Mutating an antibody Fv against a DUF5626 family protein

The target is a DUF5626 family protein, possibly a single domain of it.

Target sequence: MNYTTGSTMYLPYGSYTRKVTGTSIAVSMGFTAKTYVSKNTANTKITSATNPWGQAWLGSLDTPTLSRPSKKSAKVTSQFTNNVASTTVWVKGTIVENHKLVTTYFL

Starting Fv, numbered sequentially along each chain: VH: EVQLVESGGGLVQPGGSLRLSCAASGFTIDYSFMHWVRQAPGKGLEWVASIFAIASRTSYADSVKGRFTISADTSKNTAYLQMNSLRAEDTAVYYCARQAAYGSPRYGNRGIDYWGQGTLVTVSS VL: DIQMTQSPSSLSASVGDRVTITCRASQSILSLLAWYQQKPGKAPKLLIYSASSLQSGVPSRFSGSRSGTDFTLTISSLQPEDFATYYCQQQYNLPATFGQGTKVEIK

Folding the sequences together gives this model.
């Protein structure tokens, strides 16, 4: 599996806005997630993902696209093109253990 | 309306220090590259430093490395340039400038789409 | 570092002339080049990004093109407000270097 584990953020009970960001030497990407954490863990979710962004050096990015792999995850994806190849890059935020927002990315 | 307002320029002796501020409005600096670009009197544009605050990424021109520090306070929506060990060749108008990091087609490597009016730094005895 | 060589360093032209300014990169930068206009005592203004994309609010008489590492800014019919200094800037890698500028003067 070719991805990086980035930051982990503690999530208090209730609703909060969090920035999900991944960065490599060539590419930075991210988005804004709104999270809701419930004592009933089945109700814990990412309520929205908005404001996708990306910046690249050593190449260019296509328009980043947001997606929702699950109610507890959100992902921004883009195509990075340099002098050598074109490659899919992404940043994902996932709620795990009810109170942790974990960022993973392939950049 | 996007605006960038520089402040903190002035006259300083060689070896002195100044701190420039760039107050941004109409956007949040979190998702933009913020640049400092300088222009010596009668000369061309020279890139000085950049910060991408959300990614904690900074970079510097070789001519200022070790002397200048770029920073950002996202709670105040303001970028800064701390200039130490100033030299006569640092005399210039210093522009704060934005390069957007989102919006189509600007997810590619967009140019610097907004510039402040500049603040003059004069380093002389 | 990527060097950007602009030519000519200055030119004289009349209102209505077609003006061409060129910029050569010392290595491939894909299409990651911007053009700026600067009038005396004013901040630069973005005209063209990504080699050929016209910035919002910029008159259509301005255009940009790329051939390999050679980039061209064209003003199809010069207007009185176009007398200024023009700069290219590569945006492939840091440092994001500028060309030395081309001053366009009234003939």
């Amino acid at each position: 599996m070719n991805y990086t584990t980035g930051s982990t953020m503690y999530l208090p009970y209730g609703s909060y806005t969090r920035k999900v960001t991944g960065t490599s030497i060539a590419v930075s990407m991210g988005f804004t997630a709104k999270t809701y954490v419930s004592k009933n863990t089945a109700n814990t979710k990412i309520t929205s993902a908005t404001n996708p962004w990306g910046q690249a050096w050593l190449g260019s990015l296509d328009t980043p696209t947001l997606s929702r792999p699950s109610k507890k995850s959100a992902k921004v994806t883009s195509q990075f093109t340099n002098n050598v190849a074109s490659t899919t890059v992404w940043v994902k935020g996932t709620i795990v253990e009810n109170h942790k927002l974990v960022t993973t990315y392939f950049l | 309306e996007v605006q960038l307002v520089e402040s903190g320029g002035g006259l300083v002796q060689p070896g002195g220090s100044l701190r420039l501020s760039c107050a941004a409005s109409g956007f949040t600096i979190d998702y933009s590259f913020m640049h400092w670009v300088r222009q010596a009197p009668g000369k061309g544009l020279e890139w000085v430093a950049s910060i991408f605050a959300i990614a904690s990424r900074t970079s510097y021109a070789d001519s200022v490395k070790g002397r200048f520090t770029i920073s950002a306070d996202t709670s105040k929506n303001t970028a800064y340039l701390q200039m130490n060990s100033l030299r006569a060749e640092d005399t210039a108008v210093y522009y704060c400038a934005r390069q957007a990091a989102y919006g189509s087609p600007r997810y590619g490597n967009r140019g610097i789409d907004y510039w402040g009016q500049g603040t003059l730094v004069t380093v002389s005895s | 570092d990527i060097q950007m060589t602009q030519s000519p360093s200055s030119l004289s032209a009349s209102v209505g002339d077609r003006v061409t300014i060129t910029c050569r990169a010392s290595q491939s930068i894909l299409s990651l080049l911007a053009w700026y206009q600067q009038k005396p005592g004013k901040a630069p203004k973005l005209l063209i990004y990504s080699a050929s994309s016209l910035q919002s609010g910029v008159p259509s008489r301005f255009s940009g093109s790329r051939s390999g590492t050679d980039f061209t800014l064209t003003i199809s019919s010069l207007q009185p407000e176009d007398f200024a200094t023009y700069y290219c800037q590569q945006q492939y890698n840091l440092p994001a270097t500028f060309g030395q500028g081309t001053k366009v003067e009234i003939k």

Every structure and outcome here is a computed prediction, and none comes from a laboratory measurement.

Mutant 1. Light-chain L94I + A96P alters CDR-L3 of the starting Fv, which serves as the current lead and cannot be placed on the target reliably enough to assign contacts. With these mutations, the binder is predicted to bind less avidly. Its placement is also uncertain, so contacts offer no explanation, and the lead stays.

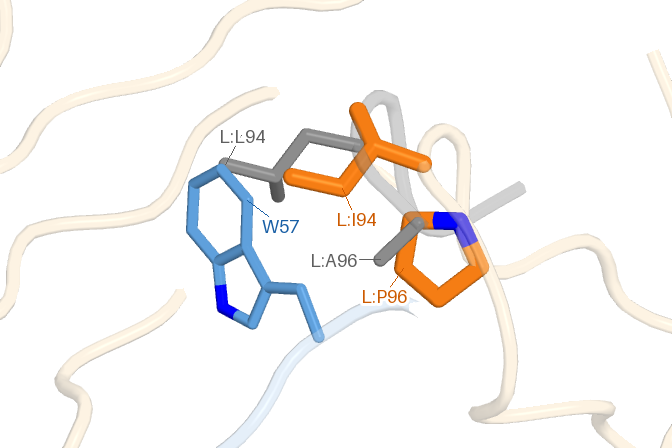
Light-chain L94I + A96P is shown with target W57, with old side chains in gray, new ones in orange and target residues in blue. Only one of the repeated predictions is pictured each time, with dashes for its possible hydrogen bonds; the text follows the consensus of the predictions, so the two can differ.

Mutant 2. Heavy-chain N109V exchanges a polar CDR-H3 amide, whose partners are unknown, for a branched hydrophobic side chain. Binding-wise, the variant is predicted to be impaired, and it is dropped. The position may prefer asparagine, but no dependable pose supports that inference.

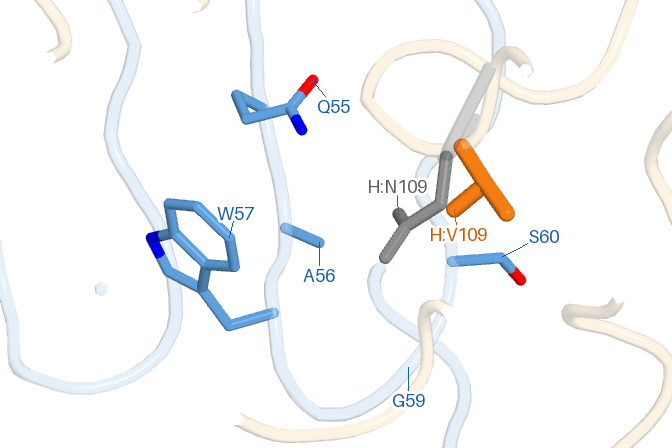
Heavy-chain N109V is shown with target Q55, A56, W57, G59 and S60.

Mutant 3. Light-chain N93S shortens a polar CDR-L3 residue with no assignable contacts. The prediction places it about level with the current lead, which is retained. The pose remains unresolved, though serine appears to be tolerated.

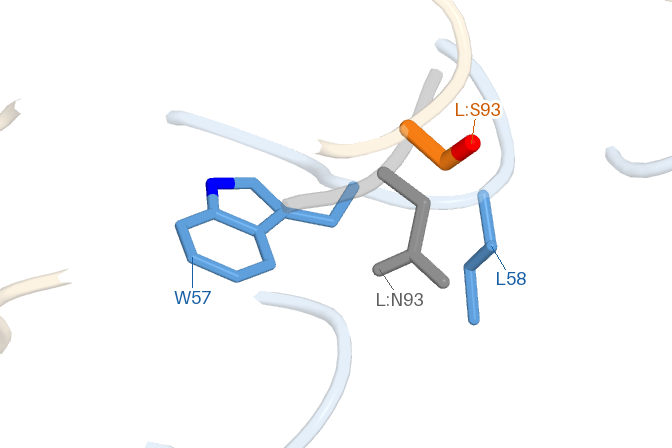
Light-chain N93S is shown with target W57 and L58.

Mutant 4. Heavy-chain R57F + A101I replaces a charged CDR-H2 residue and a small CDR-H3 residue, neither with known partners. If the binder takes on both, its engagement with the target is expected to be about the same. The added hydrophobic surface yields no convincing pose, and neither mutation is kept.

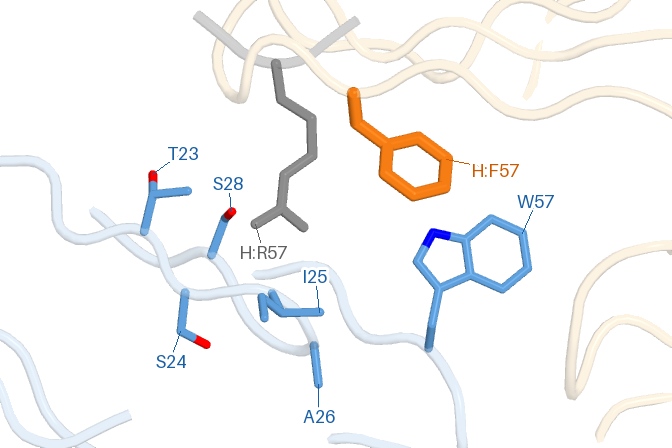
Heavy-chain R57F is shown with target T23, S24, I25, A26, S28 and W57.

Mutant 5. Heavy-chain I54Y + N109Q puts a ring into CDR-H2 and lengthens the CDR-H3 amide, at positions whose contacts are undefined. This binder is modelled to hold the target less avidly, so the lead stands. No pose explains why, although position 109 is again involved in a predicted decline.

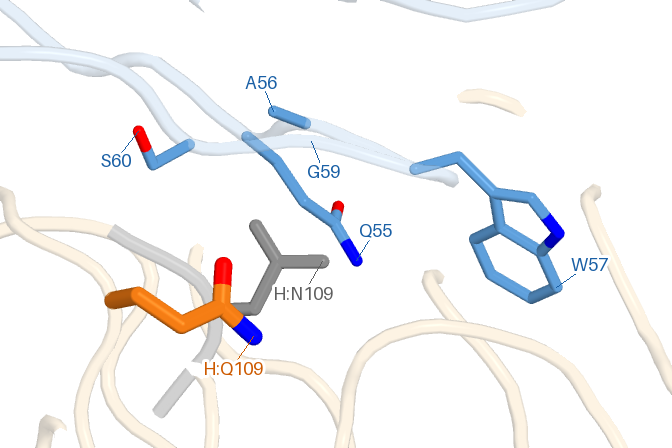
Heavy-chain N109Q is shown with target Q55, A56, W57, G59 and S60.

Mutant 6. Heavy-chain A101P + light-chain L30Y changes CDR-H3 and CDR-L1, where the old residues have no established partners. Predicted binding is impaired, and the pair is set aside. Proline restricts the backbone and tyrosine adds bulk, but the uncertain model cannot separate their effects.

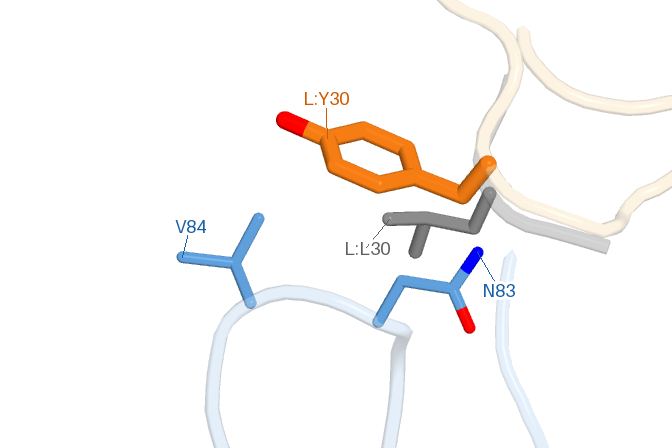
Light-chain L30Y is shown with target N83 and V84, with the old binder overlaid on the new pose.

Mutant 7. Heavy-chain F52Y + A101T + N109L + light-chain L94F spans CDR-H2, CDR-H3 and CDR-L3, again without known contacts. The prediction puts it below the current lead, and it is discarded. Its pose is unreliable. Valine, glutamine and leucine at heavy-chain 109 all accompany predicted losses, though only valine is tested alone.

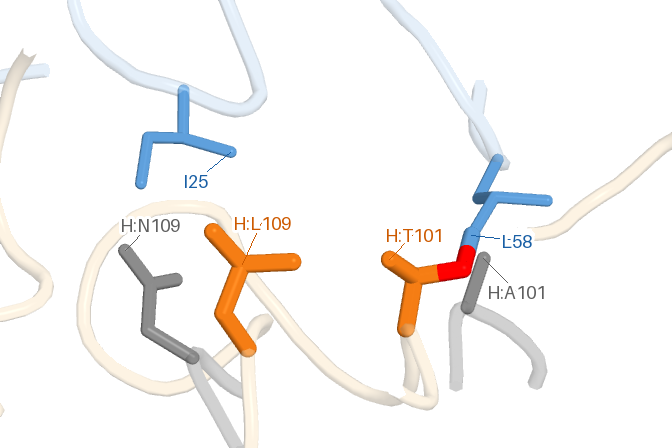
Heavy-chain N109L + A101T is shown with target I25 and L58, with the old binder overlaid on the new pose.

Mutant 8. Light-chain L30I + L32M reshapes two CDR-L1 leucines of unknown role while keeping them hydrophobic. If the binder takes these on, its engagement is expected to be impaired. Docking stays too uncertain to suggest a cause, and both leucines remain.

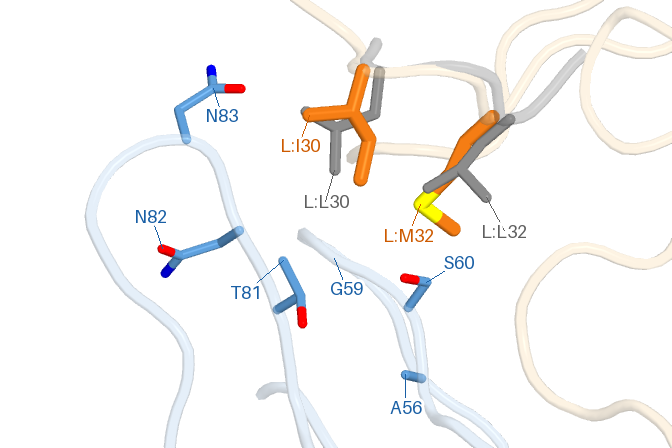
Light-chain L30I + L32M is shown with target A56, G59, S60, T81, N82 and N83.

Mutant 9. Heavy-chain Y107R + light-chain L32D introduces charges into CDR-H3 and CDR-L1, replacing residues with no assigned partners. The binder is predicted to bind less avidly, and the lead is unchanged. Burying a charge can be costly, but no trustworthy pose shows whether that happens here.

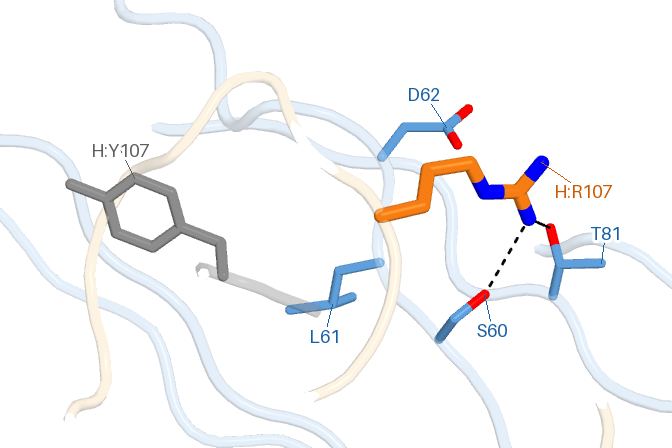
Heavy-chain Y107R is shown with target S60, L61, D62 and T81, with the old binder overlaid on the new pose.

Mutant 10. Heavy-chain Y31M + Y107K + light-chain L30T + Y92P removes three tyrosines and a leucine from CDR-H1, CDR-H3, CDR-L1 and CDR-L3, all with undetermined contacts. Binding is computed to be impaired, and nothing is carried forward. Losing aromatic surface is a possible cause that the unresolved pose cannot confirm.

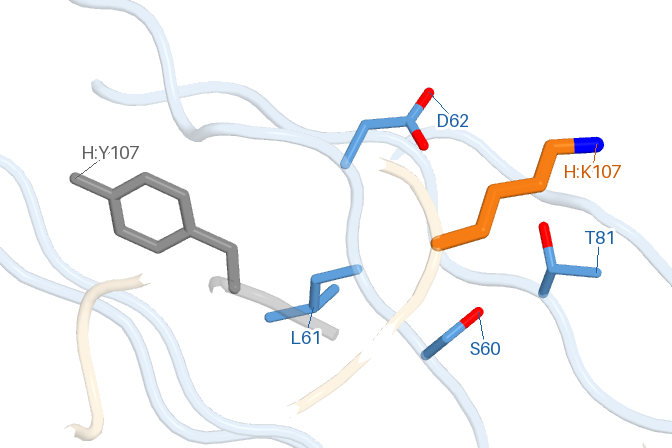
Heavy-chain Y107K is shown with target S60, L61, D62 and T81, with the old binder overlaid on the new pose.

Mutant 11. Heavy-chain F33W enlarges a CDR-H1 ring whose partners are unknown. The prediction places it above the current lead, which it replaces. A credible pose now emerges, with heavy-chain W33 resting against target Q55 on a strand and target W57 in the following loop. The broader indole probably covers this patch better than phenylalanine, and its NH can donate a hydrogen bond. Because the mutation is made alone, the gain can be assigned to it.

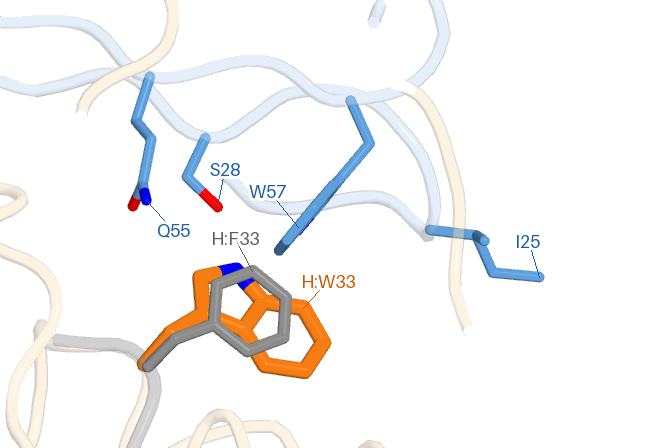
Heavy-chain F33W is shown with target I25, S28, Q55 and W57, with the old binder overlaid on the new pose.

Mutant 12. Heavy-chain D30E + S104P changes a CDR-H1 and a CDR-H3 residue, neither of which touches the target consistently. If the binder takes on both, its engagement is expected to be enhanced, and this becomes the lead. The new residues also lack stable contacts, so direct interactions do not explain the gain. Proline may stiffen CDR-H3 usefully, but neither mutation is isolated.

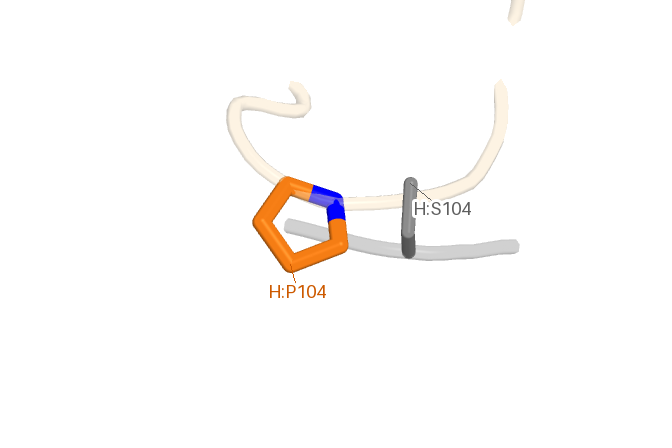
Heavy-chain S104P is shown with the old binder overlaid on the new pose and no target residue near enough to draw.

Mutant 13. Heavy-chain G103T + light-chain A96L adds bulk in CDR-H3 and CDR-L3, where neither small residue has a lasting target contact. With these mutations, the binder is predicted to bind far more avidly, and both are kept. Light-chain L96 now lies against target W57, while heavy-chain T103 only grazes target P52 and W53. Heavy-chain Y102 gains contact with target D62 and P64, and heavy-chain N109 loses its hydrogen bond to the backbone of target A56. Leucine plausibly fills space beside the target indole that alanine cannot reach, but CDR-H3 contacts also shift, so the credit belongs to the pair.

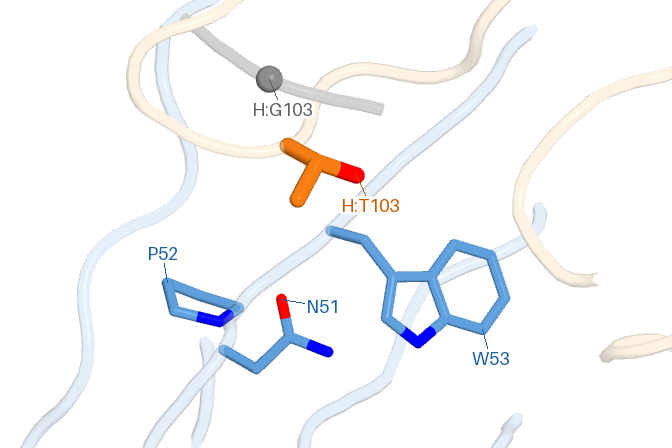
Heavy-chain G103T is shown with target N51, P52 and W53.

Mutant 14. Heavy-chain Y31D + F52M + A55V + light-chain Y92L changes four contacting residues. Heavy-chain Y31 in CDR-H1 rests on target W53. In CDR-H2, F52 meets target W53 and Q55, and A55 brushes target T21, T23 and S28. Light-chain Y92 in CDR-L3 lies against target L58 and shares a backbone hydrogen bond with it. Binding-wise, the variant is predicted to be impaired, and the lead stays. Heavy-chain D31 loses touch with the target, whereas heavy-chain M52 and light-chain L92 keep their predecessors' partners. Heavy-chain V55 sits more firmly on target T23 and S28, and heavy-chain I54 and P104 reach target T21 and T63, respectively. However, heavy-chain W33 loses a hydrogen bond to target Q55, heavy-chain R57 leaves target T23, and heavy-chain Y102 leaves target D62. Reduced aromatic cover of target W53 is a plausible cause, though no mutation can be singled out.

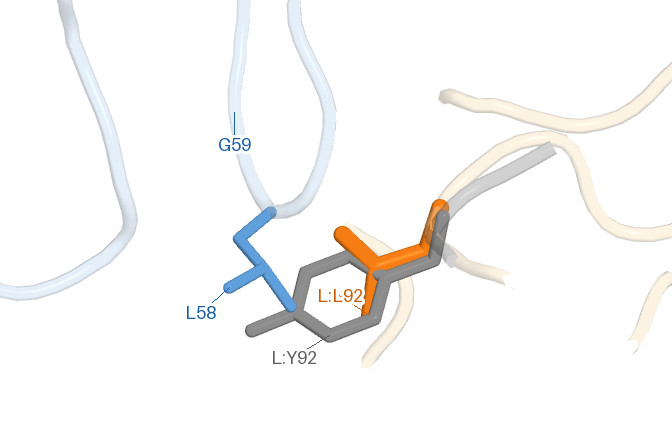
Light-chain Y92L is shown with target L58 and G59.

Mutant 15. Heavy-chain A53P + Y107R + light-chain L30Y + N93S alters CDR-H2, CDR-H3, CDR-L1 and CDR-L3. The two heavy-chain residues have no stable target partners. Light-chain L30 contacts target N82 and N83, and light-chain N93 contacts target L58. The prediction places this mutant above the current lead, and all four mutations are kept. Heavy-chain P53 and R107 still make no consistent contact. Light-chain Y30 extends its reach to target V84, while light-chain S93 only skims target W57 and L58. Heavy-chain P104 gains target T63, and heavy-chain Y102 loses its packing against target G54. The larger ring may cover the target's 82–84 loop better, but its share is unknown. L30Y and Y107R also appear in the lower-ranked mutants 6 and 9, so their value may depend on accompanying mutations or an established pose.

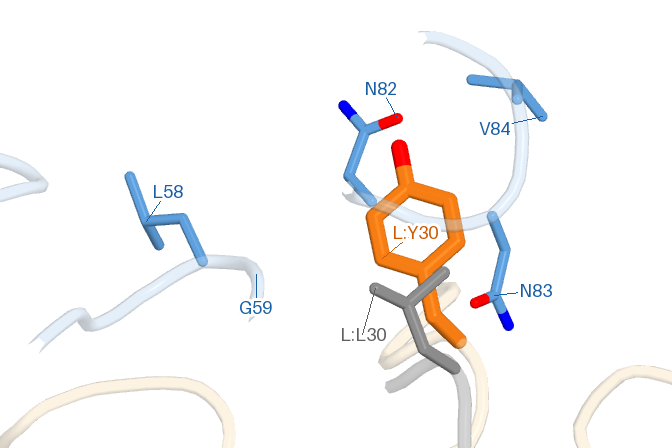
Light-chain L30Y is shown with target L58, G59, N82, N83 and V84.

Mutant 15 is the best design overall, predicted to bind far better than the start and with a confidently modelled interface. It carries heavy-chain D30E + F33W + A53P + G103T + S104P + Y107R and light-chain L30Y + N93S + A96L.

Final Fv: VH: EVQLVESGGGLVQPGGSLRLSCAASGFTIEYSWMHWVRQAPGKGLEWVASIFPIASRTSYADSVKGRFTISADTSKNTAYLQMNSLRAEDTAVYYCARQAAYTPPRRGNRGIDYWGQGTLVTVSS VL: DIQMTQSPSSLSASVGDRVTITCRASQSIYSLLAWYQQKPGKAPKLLIYSASSLQSGVPSRFSGSRSGTDFTLTISSLQPEDFATYYCQQQYSLPLTFGQGTKVEIK

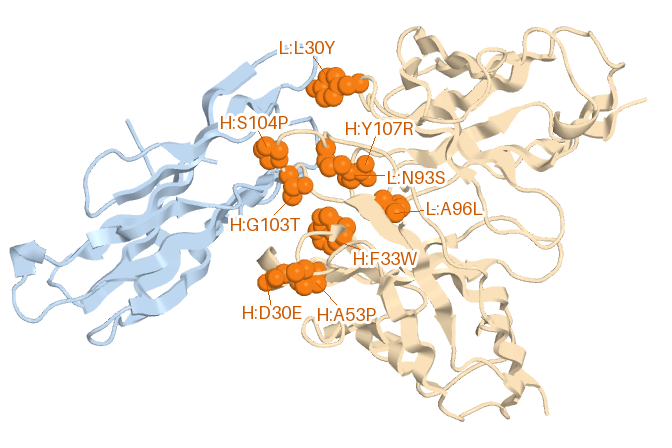
The final complex shows the target in pale blue, the binder in pale orange and side chains that differ from the start as orange spheres.

The predictions favor aromatic and aliphatic cover of the target strand and loop running from P52 to P64. Target W57 is met by heavy-chain W33 and light-chain L94 and L96, with W33 also hydrogen bonding to target Q55. Target W53 is covered by heavy-chain Y31, F52 and I54. Heavy-chain Y102 and light-chain Y92 form backbone hydrogen bonds with target G54 and L58, respectively, so backbone placement probably matters alongside side-chain choice. Heavy-chain Y102 also lies along target L61 to P64 and hydrogen bonds to target T63, while the compact ring of heavy-chain P104 meets target P52, T63 and P64.

Around this core, the favored design pairs acidic heavy-chain E30 with target K19, a salt bridge not seen when that mutation first enters. Heavy-chain R57 rests on target T23, heavy-chain N109 on target S60 and light-chain L32 on target G59. Aromatic light-chain Y30 covers target N82 to V84, and polar light-chain S31 hydrogen bonds to target N83.

The predictions argue against replacing heavy-chain N109 with valine and, less directly, against stripping the rings around target W53, changing light-chain L32 or putting proline at light-chain 92 or 96. Most of these cautions come from combined mutations or uncertain poses, so they are tentative. The best-supported preference is for large hydrophobic side chains around target Q55 and W57, particularly tryptophan at heavy-chain 33.